# Reshaping a nanobody against thioredoxin

The target is thioredoxin from Alphaproteobacteria: MSVTVTDATFQRDVLASQKPVLVDFFTEWCAPCKPLAVSLDELSGEIGDKITIVKVNAEASPNATNKYGVRGFPTMLIFKGGEVAASRSGAMPKNKIREWIEQSI

The starting nanobody, numbered sequentially along its chain, is: QVKLQESGGGLVQPGESLTLSCAVSVRISSFYIMGWYRQAPGKQREMVASISKSGSTEYLDSVKGRFTVSRDNTKNTVKLQMNSLKPEDTAIYYCNAPRSGPNTVFAYWGQGTQVTVSS

All structures and binding outcomes here are computed predictions, with nothing measured in the lab.

Trial 1. N103Y+V105T+F106Y changes three residues in the binder's CDR3 loop. Asn103 makes a backbone hydrogen bond with target Ala91, and Phe106 rests on target Gly72. Val105 sits against target Cys30 and Pro32 while its backbone bonds to target Phe73. With these replacements in place, predicted binding is weaker than for the starting design, which remains the parent, the best design so far. The variant cannot be placed reliably on the target, so its contacts offer no explanation.

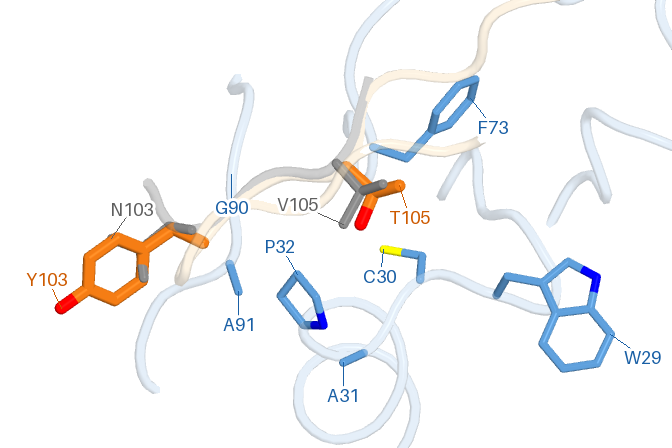
V105T and N103Y near target Cys30, Pro32, Phe73 and Ala91, with old side chains in gray, new ones in orange and target residues in blue. Only one of the repeated predictions is pictured each time, with dashes for its possible hydrogen bonds; the text counts only contacts that most of the models share.

Trial 2. N103Y+A107S replaces Asn103, backbone partner of target Ala91, and Ala107, which bonds to the backbone of target Arg71 and touches target Phe73. Grafting the pair onto the parent improves its predicted grip, and both are carried forward. Tyr103 and Ser107 keep the same contacts, leaving the gain unexplained. Since tyrosine is acceptable here, the previous loss more likely involves V105T or F106Y.

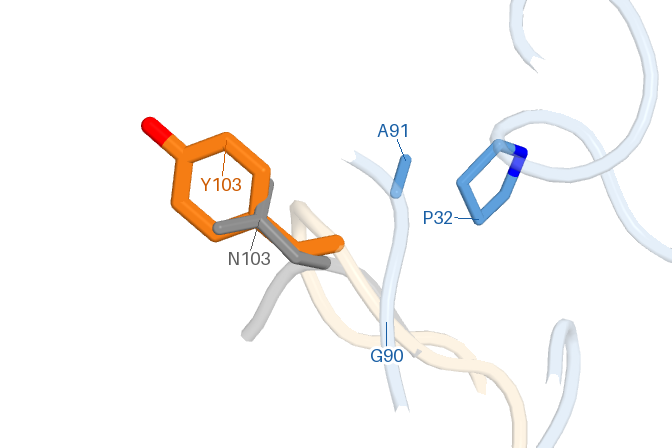
N103Y beside target Pro32, Gly90 and Ala91.

Trial 3. T104W+F106Q alters binder Thr104 and Phe106, which both lie against target Gly72. When introduced into this binder, the pair is predicted to impair binding severely. No dependable bound structure emerges. Tryptophan may be too bulky at 104, or polar glutamine may cover the glycine less well than a hydrophobic ring.

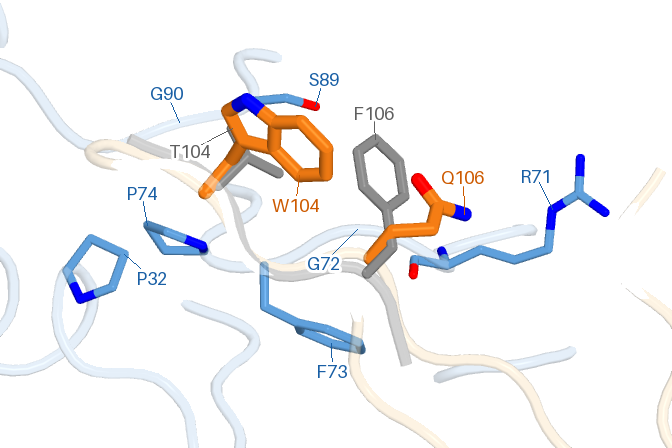
T104W and F106Q around target Arg71, Gly72, Phe73 and Ser89.

Trial 4. Y103E+V105S replaces Tyr103, bonded through its backbone to target Ala91, and Val105, which meets target Cys30, Pro32 and Phe73. In this variant, the modelled interaction is strongly disfavoured. Its contacts are uncertain, but serine plausibly gives up valine's hydrophobic fit, and the new charge at 103 could add to the cost.

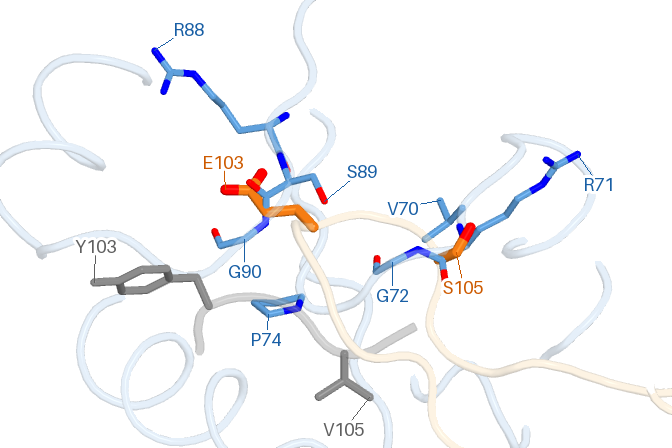
V105S and Y103E laid onto the parent's pose, with target Arg71, Gly72, Pro74 and Ser89.

Trial 5. Y32D+I33R+T104I spans CDR1 and CDR3. Binder Tyr32 has no steady contact, Ile33 leans on target Trp29, and Thr104 touches target Gly72. One would expect this variant to bind far more tightly than the parent, and it becomes the new parent. Ile104 reaches target Gly72, Phe73, Ser89 and Gly90, while Arg33 stays against Trp29. Elsewhere, binder Glu58 also settles on Trp29, and binder Tyr37 gains a hydrogen bond to target Glu59. Isoleucine's larger nonpolar surface is a likely contributor, though the three replacements share the credit.

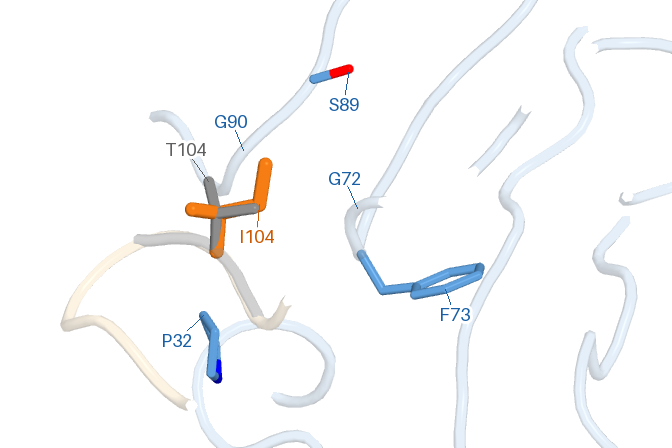
T104I among target Gly72, Phe73, Ser89 and Gly90.

Trial 6. V105T+F106Y puts hydroxyl groups where binder Val105 meets target Cys30 and Pro32, and where binder Phe106 covers target Gly72. The computed outcome is a large loss of binding, with no trustworthy placement on the target. Threonine has nearly the shape of valine, so burying a polar group may be the problem, although the tyrosine could also be responsible.

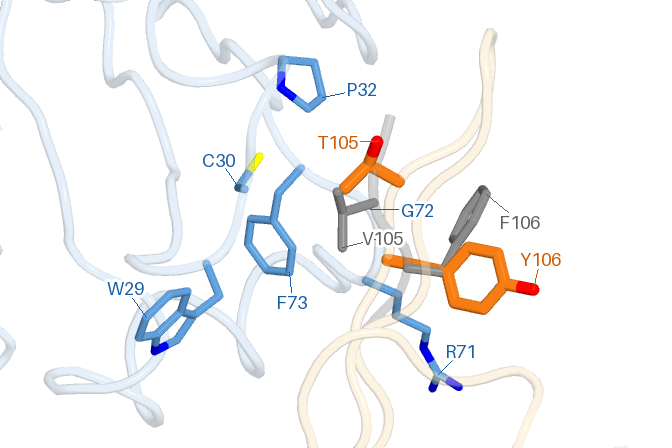
V105T and F106Y laid onto the parent's pose, near target Cys30, Pro32 and Gly72.

Trial 7. P102F+V105A replaces Pro102, which only grazes target Pro32, and Val105, which nestles against that proline and target Cys30. With the pair in place, predicted binding is much weaker than for the parent. The new contacts are unresolved. Alanine may leave a gap where valine sat, and losing the binder's proline may make the loop floppier.

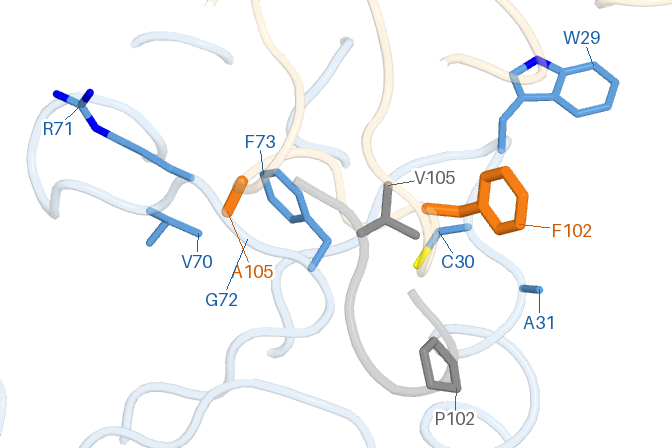
V105A and P102F laid onto the parent's pose, with target Trp29, Cys30 and Phe73.

Trial 8. E58V+I104S changes Glu58 in CDR2, a neighbour of target Trp29, and Ile104, which spans target Gly72, Phe73, Ser89 and Gly90. Grafting these onto the parent greatly loosens its modelled grip. No clear binding arrangement is found. Serine is probably too small and polar to stand in for isoleucine, though its effect cannot be separated from that of Val58.

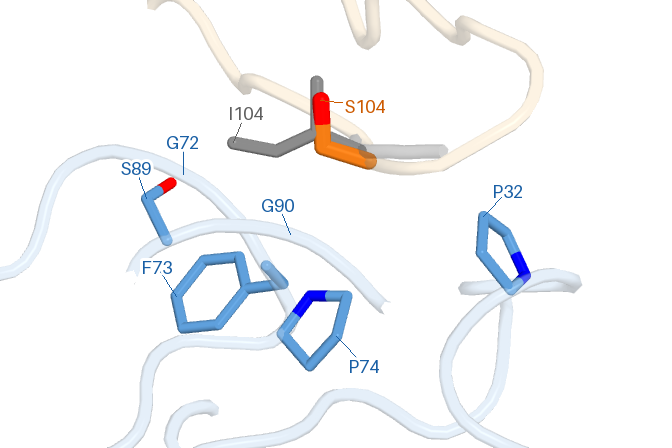
I104S with target Gly72, Phe73, Ser89 and Gly90.

Trial 9. F106L+S107G shrinks binder Phe106, on target Gly72, and binder Ser107, which touches target Phe73 and bonds to the backbone of target Arg71. Introduced together, they are predicted to impair binding sharply. The bound geometry is uncertain, but glycine has no side chain to offer Phe73, and its flexibility may unsettle the backbone pairing.

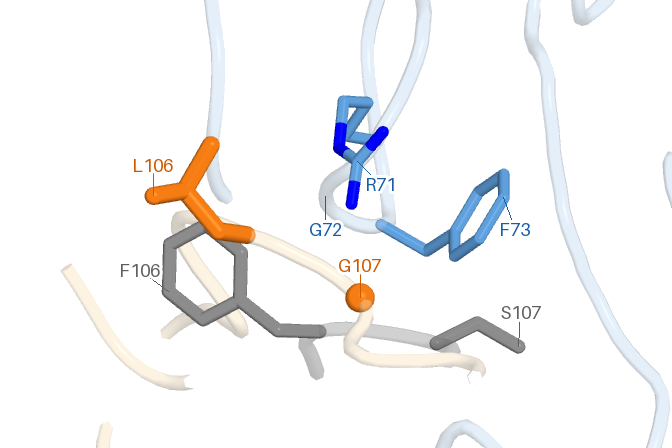
F106L and S107G alongside target Arg71, Gly72 and Phe73.

Trial 10. E58Y+F106M+S107I replaces Glu58 at target Trp29, Phe106 at target Gly72, and Ser107 at target Arg71 and Phe73. For this variant, interaction is computed to be heavily disfavoured. Met106 adds a contact with Arg71, and Ile107 adds one with target Thr27. However, Tyr58 has no steady partner, and binder Arg45 loses its backbone bond and packing with target Ala60. Extra contact in the loop may come at the expense of how the framework sits.

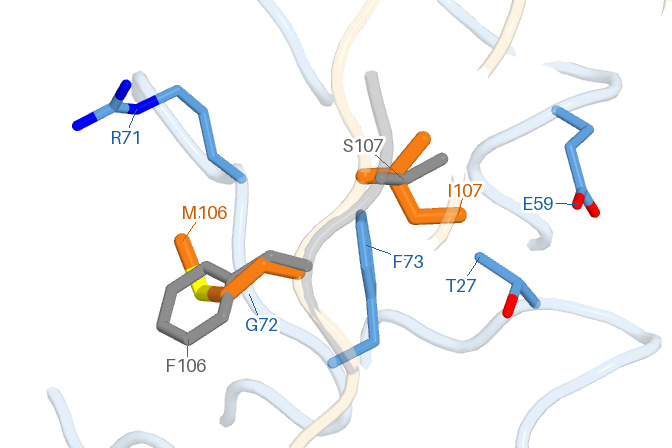
S107I and F106M near target Thr27, Arg71, Gly72 and Phe73.

Trial 11. I104F+V105I enlarges two hydrophobic binder residues: Ile104, on target Gly72, Phe73, Ser89 and Gly90, and Val105, on target Cys30 and Pro32. One would expect this variant to bind far more weakly than the parent. Ile105 keeps valine's contacts, but Phe104 only skims the target, and binder Phe106 comes off Gly72. This suggests that a rigid ring fits poorly at 104, in line with the earlier tryptophan variant.

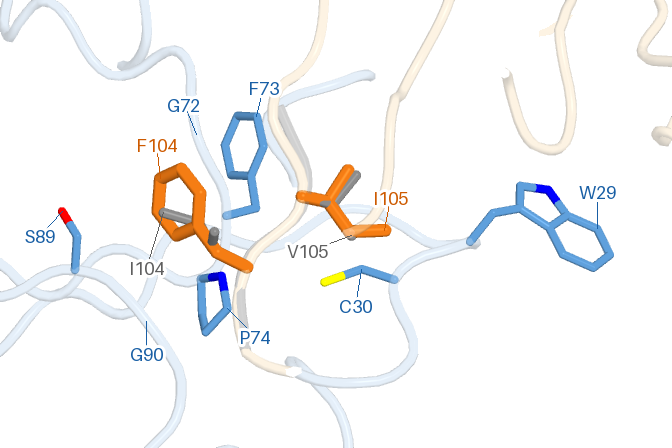
V105I and I104F with target Cys30, Gly72, Phe73 and Gly90.

Trial 12. P102R+S107N replaces Pro102, in light contact with target Pro32, and Ser107, which engages target Arg71 and Phe73. The predicted outcome is a loss of binding. Arg102 and Asn107 make the same contacts as before, so the cause is not evident at the interface. Lost proline rigidity is one possibility.

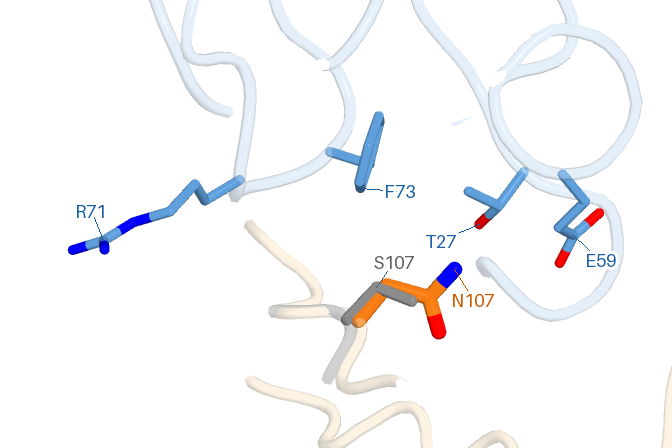
S107N near target Thr27, Glu59, Arg71 and Phe73.

Trial 13. R33Y+G101S+S107D changes Arg33 on target Trp29, Gly101 at the edge of target Pro32, and Ser107 beside target Arg71 and Phe73. With all three in place, modelled binding is far weaker than for the parent. No reliable structure shows why. Aspartate may be costly to bury against Phe73, and tyrosine may suit Trp29 less well than arginine does.

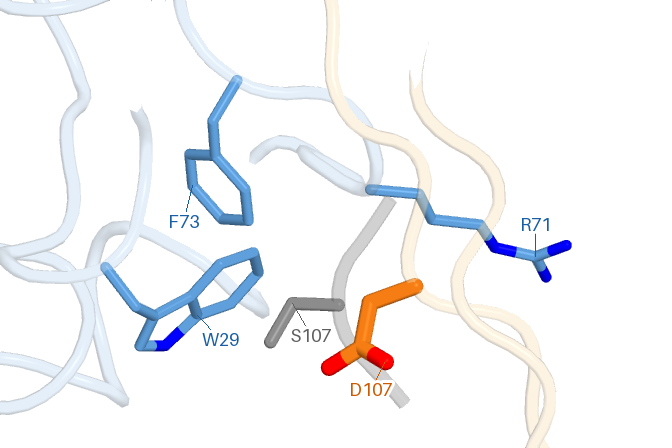
S107D with target Trp29, Arg71 and Phe73.

Trial 14. I104M+F106L replaces Ile104, which covers target Gly72, Phe73, Ser89 and Gly90, and Phe106, also on Gly72. Grafting the pair onto the parent leaves its predicted grip about the same, and the parent is kept. Met104 holds on to Gly72 and Ser89, while Leu106 brushes target Arg71 and Gly72. Both sites seem to accept other hydrophobic side chains, which casts suspicion on S107G in trial 9.

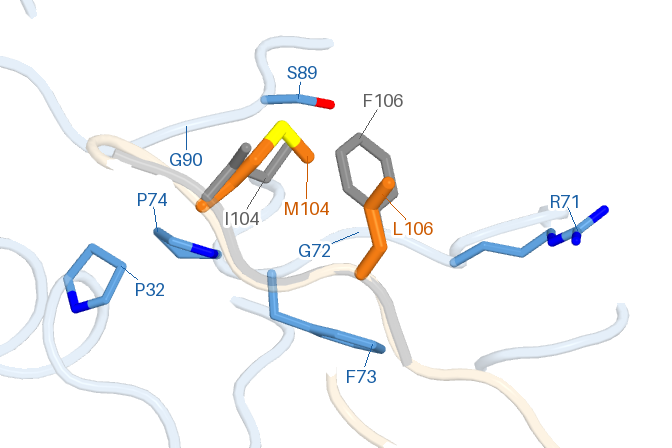
I104M and F106L around target Arg71, Gly72 and Ser89.

Trial 15. S50A+V105N alters Ser50 in CDR2, which just reaches target Trp29, and Val105, seated on target Cys30 and Pro32. In this binder, the replacements are predicted to impair binding greatly. The variant's position on the target is unclear. Asparagine's amide is probably a poor match for that nonpolar patch, though Ala50 may also play a part.

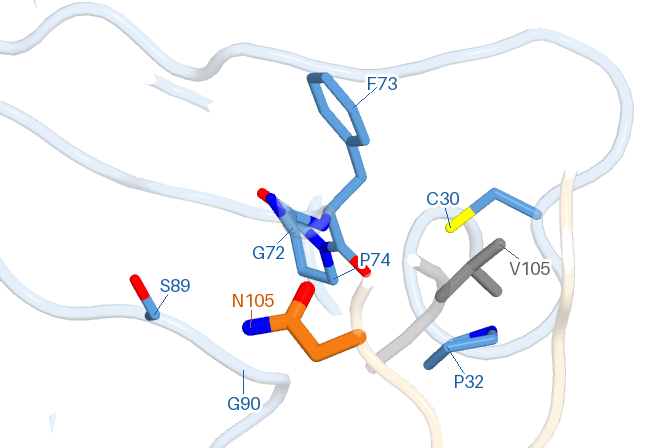
V105N laid onto the parent's pose, near target Cys30, Pro32 and Phe73.

Trial 16. V105H+F106T replaces Val105, against target Cys30 and Pro32, and Phe106, against target Gly72. Here the interaction is expected to be strongly disfavoured, and no contacts can be assigned with confidence. Histidine may be too large and polar for valine's place, while threonine offers less hydrophobic cover at 106.

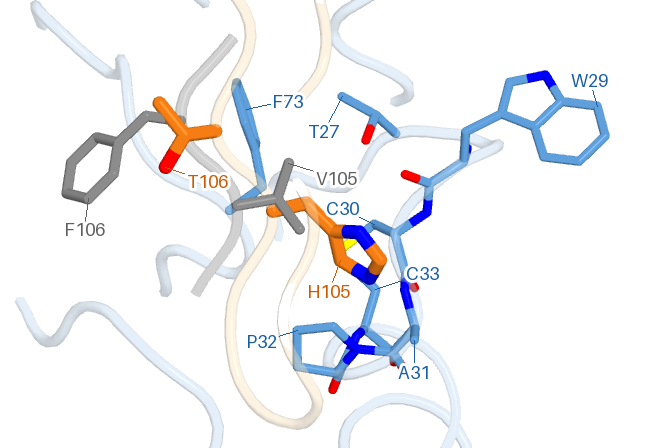
V105H and F106T laid onto the parent's pose, with target Trp29, Cys30, Pro32 and Phe73.

Trial 17. P98L+F106W changes Pro98 in CDR3, which has no steady contact in the parent, and Phe106, on target Gly72. One would expect this variant to bind more tightly than the parent, and both replacements are carried forward. Leu98 now presses against target Trp29, while Trp106 only lightly meets target Arg71 and Gly72. Binder Tyr37 loses its hydrogen bond to target Glu59, and binder Gln44 leaves target Thr6. Leucine's packing on the indole ring may outweigh those losses, but neither replacement is tested alone.

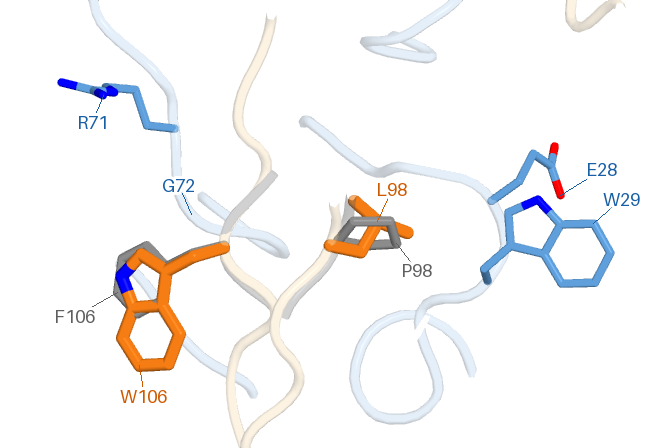
F106W and P98L with target Trp29, Arg71 and Gly72.

Trial 18. E58D+Y108L shortens binder Glu58, which lies on target Trp29, and replaces Tyr108 in CDR3, which grazes target Arg71. The computed outcome is a large loss of binding. Asp58 still touches Trp29, and Leu108 has no steady contact. These small differences do not account for the size of the drop.

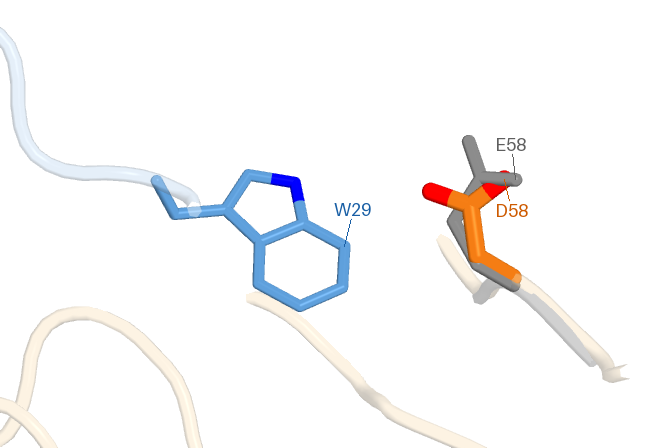
E58D beside target Trp29.

The best design overall comes from trial 17 and is predicted to bind far better than the start, with a confidently modelled interface. It carries Y32D+I33R+P98L+N103Y+T104I+F106W+A107S, collected in trials 2, 5 and 17.

Its sequence is: QVKLQESGGGLVQPGESLTLSCAVSVRISSFDRMGWYRQAPGKQREMVASISKSGSTEYLDSVKGRFTVSRDNTKNTVKLQMNSLKPEDTAIYYCNALRSGPYIVWSYWGQGTQVTVSS

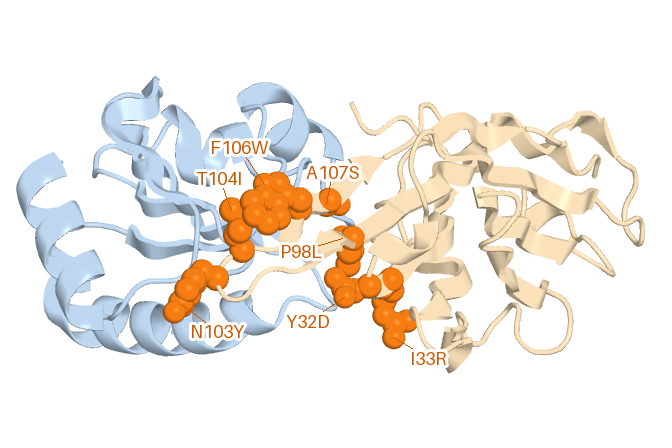
The whole final complex, with the target in pale blue, the binder in pale orange and side chains that differ from the start as orange spheres.

So what does this thioredoxin want from a binder? Every trial changes several residues, so preferences at single positions are inferences. The predictions favour a CDR3 whose backbone at 103, 105 and 107 hydrogen-bonds to target Ala91, Phe73 and Arg71. Along that stretch they favour valine at 105 against target Cys30 and Pro32, a nonaromatic hydrophobic residue such as isoleucine or methionine at 104, and a small side chain such as serine at 107. Tyrosine is accepted at 103, and phenylalanine, leucine or tryptophan at 106.

The predictions also favour surrounding target Trp29 with binder Arg33, Glu58 and Leu98, while framework residues Tyr37, Gln44, Arg45 and Trp109 hold the patch formed by target Glu59, Ala60 and Pro62. They argue against aromatic rings or serine at 104, and against glycine or anything larger than serine at 107. Binder Glu58 and especially Val105 are best left alone, since every variant that replaces either is predicted to bind more weakly.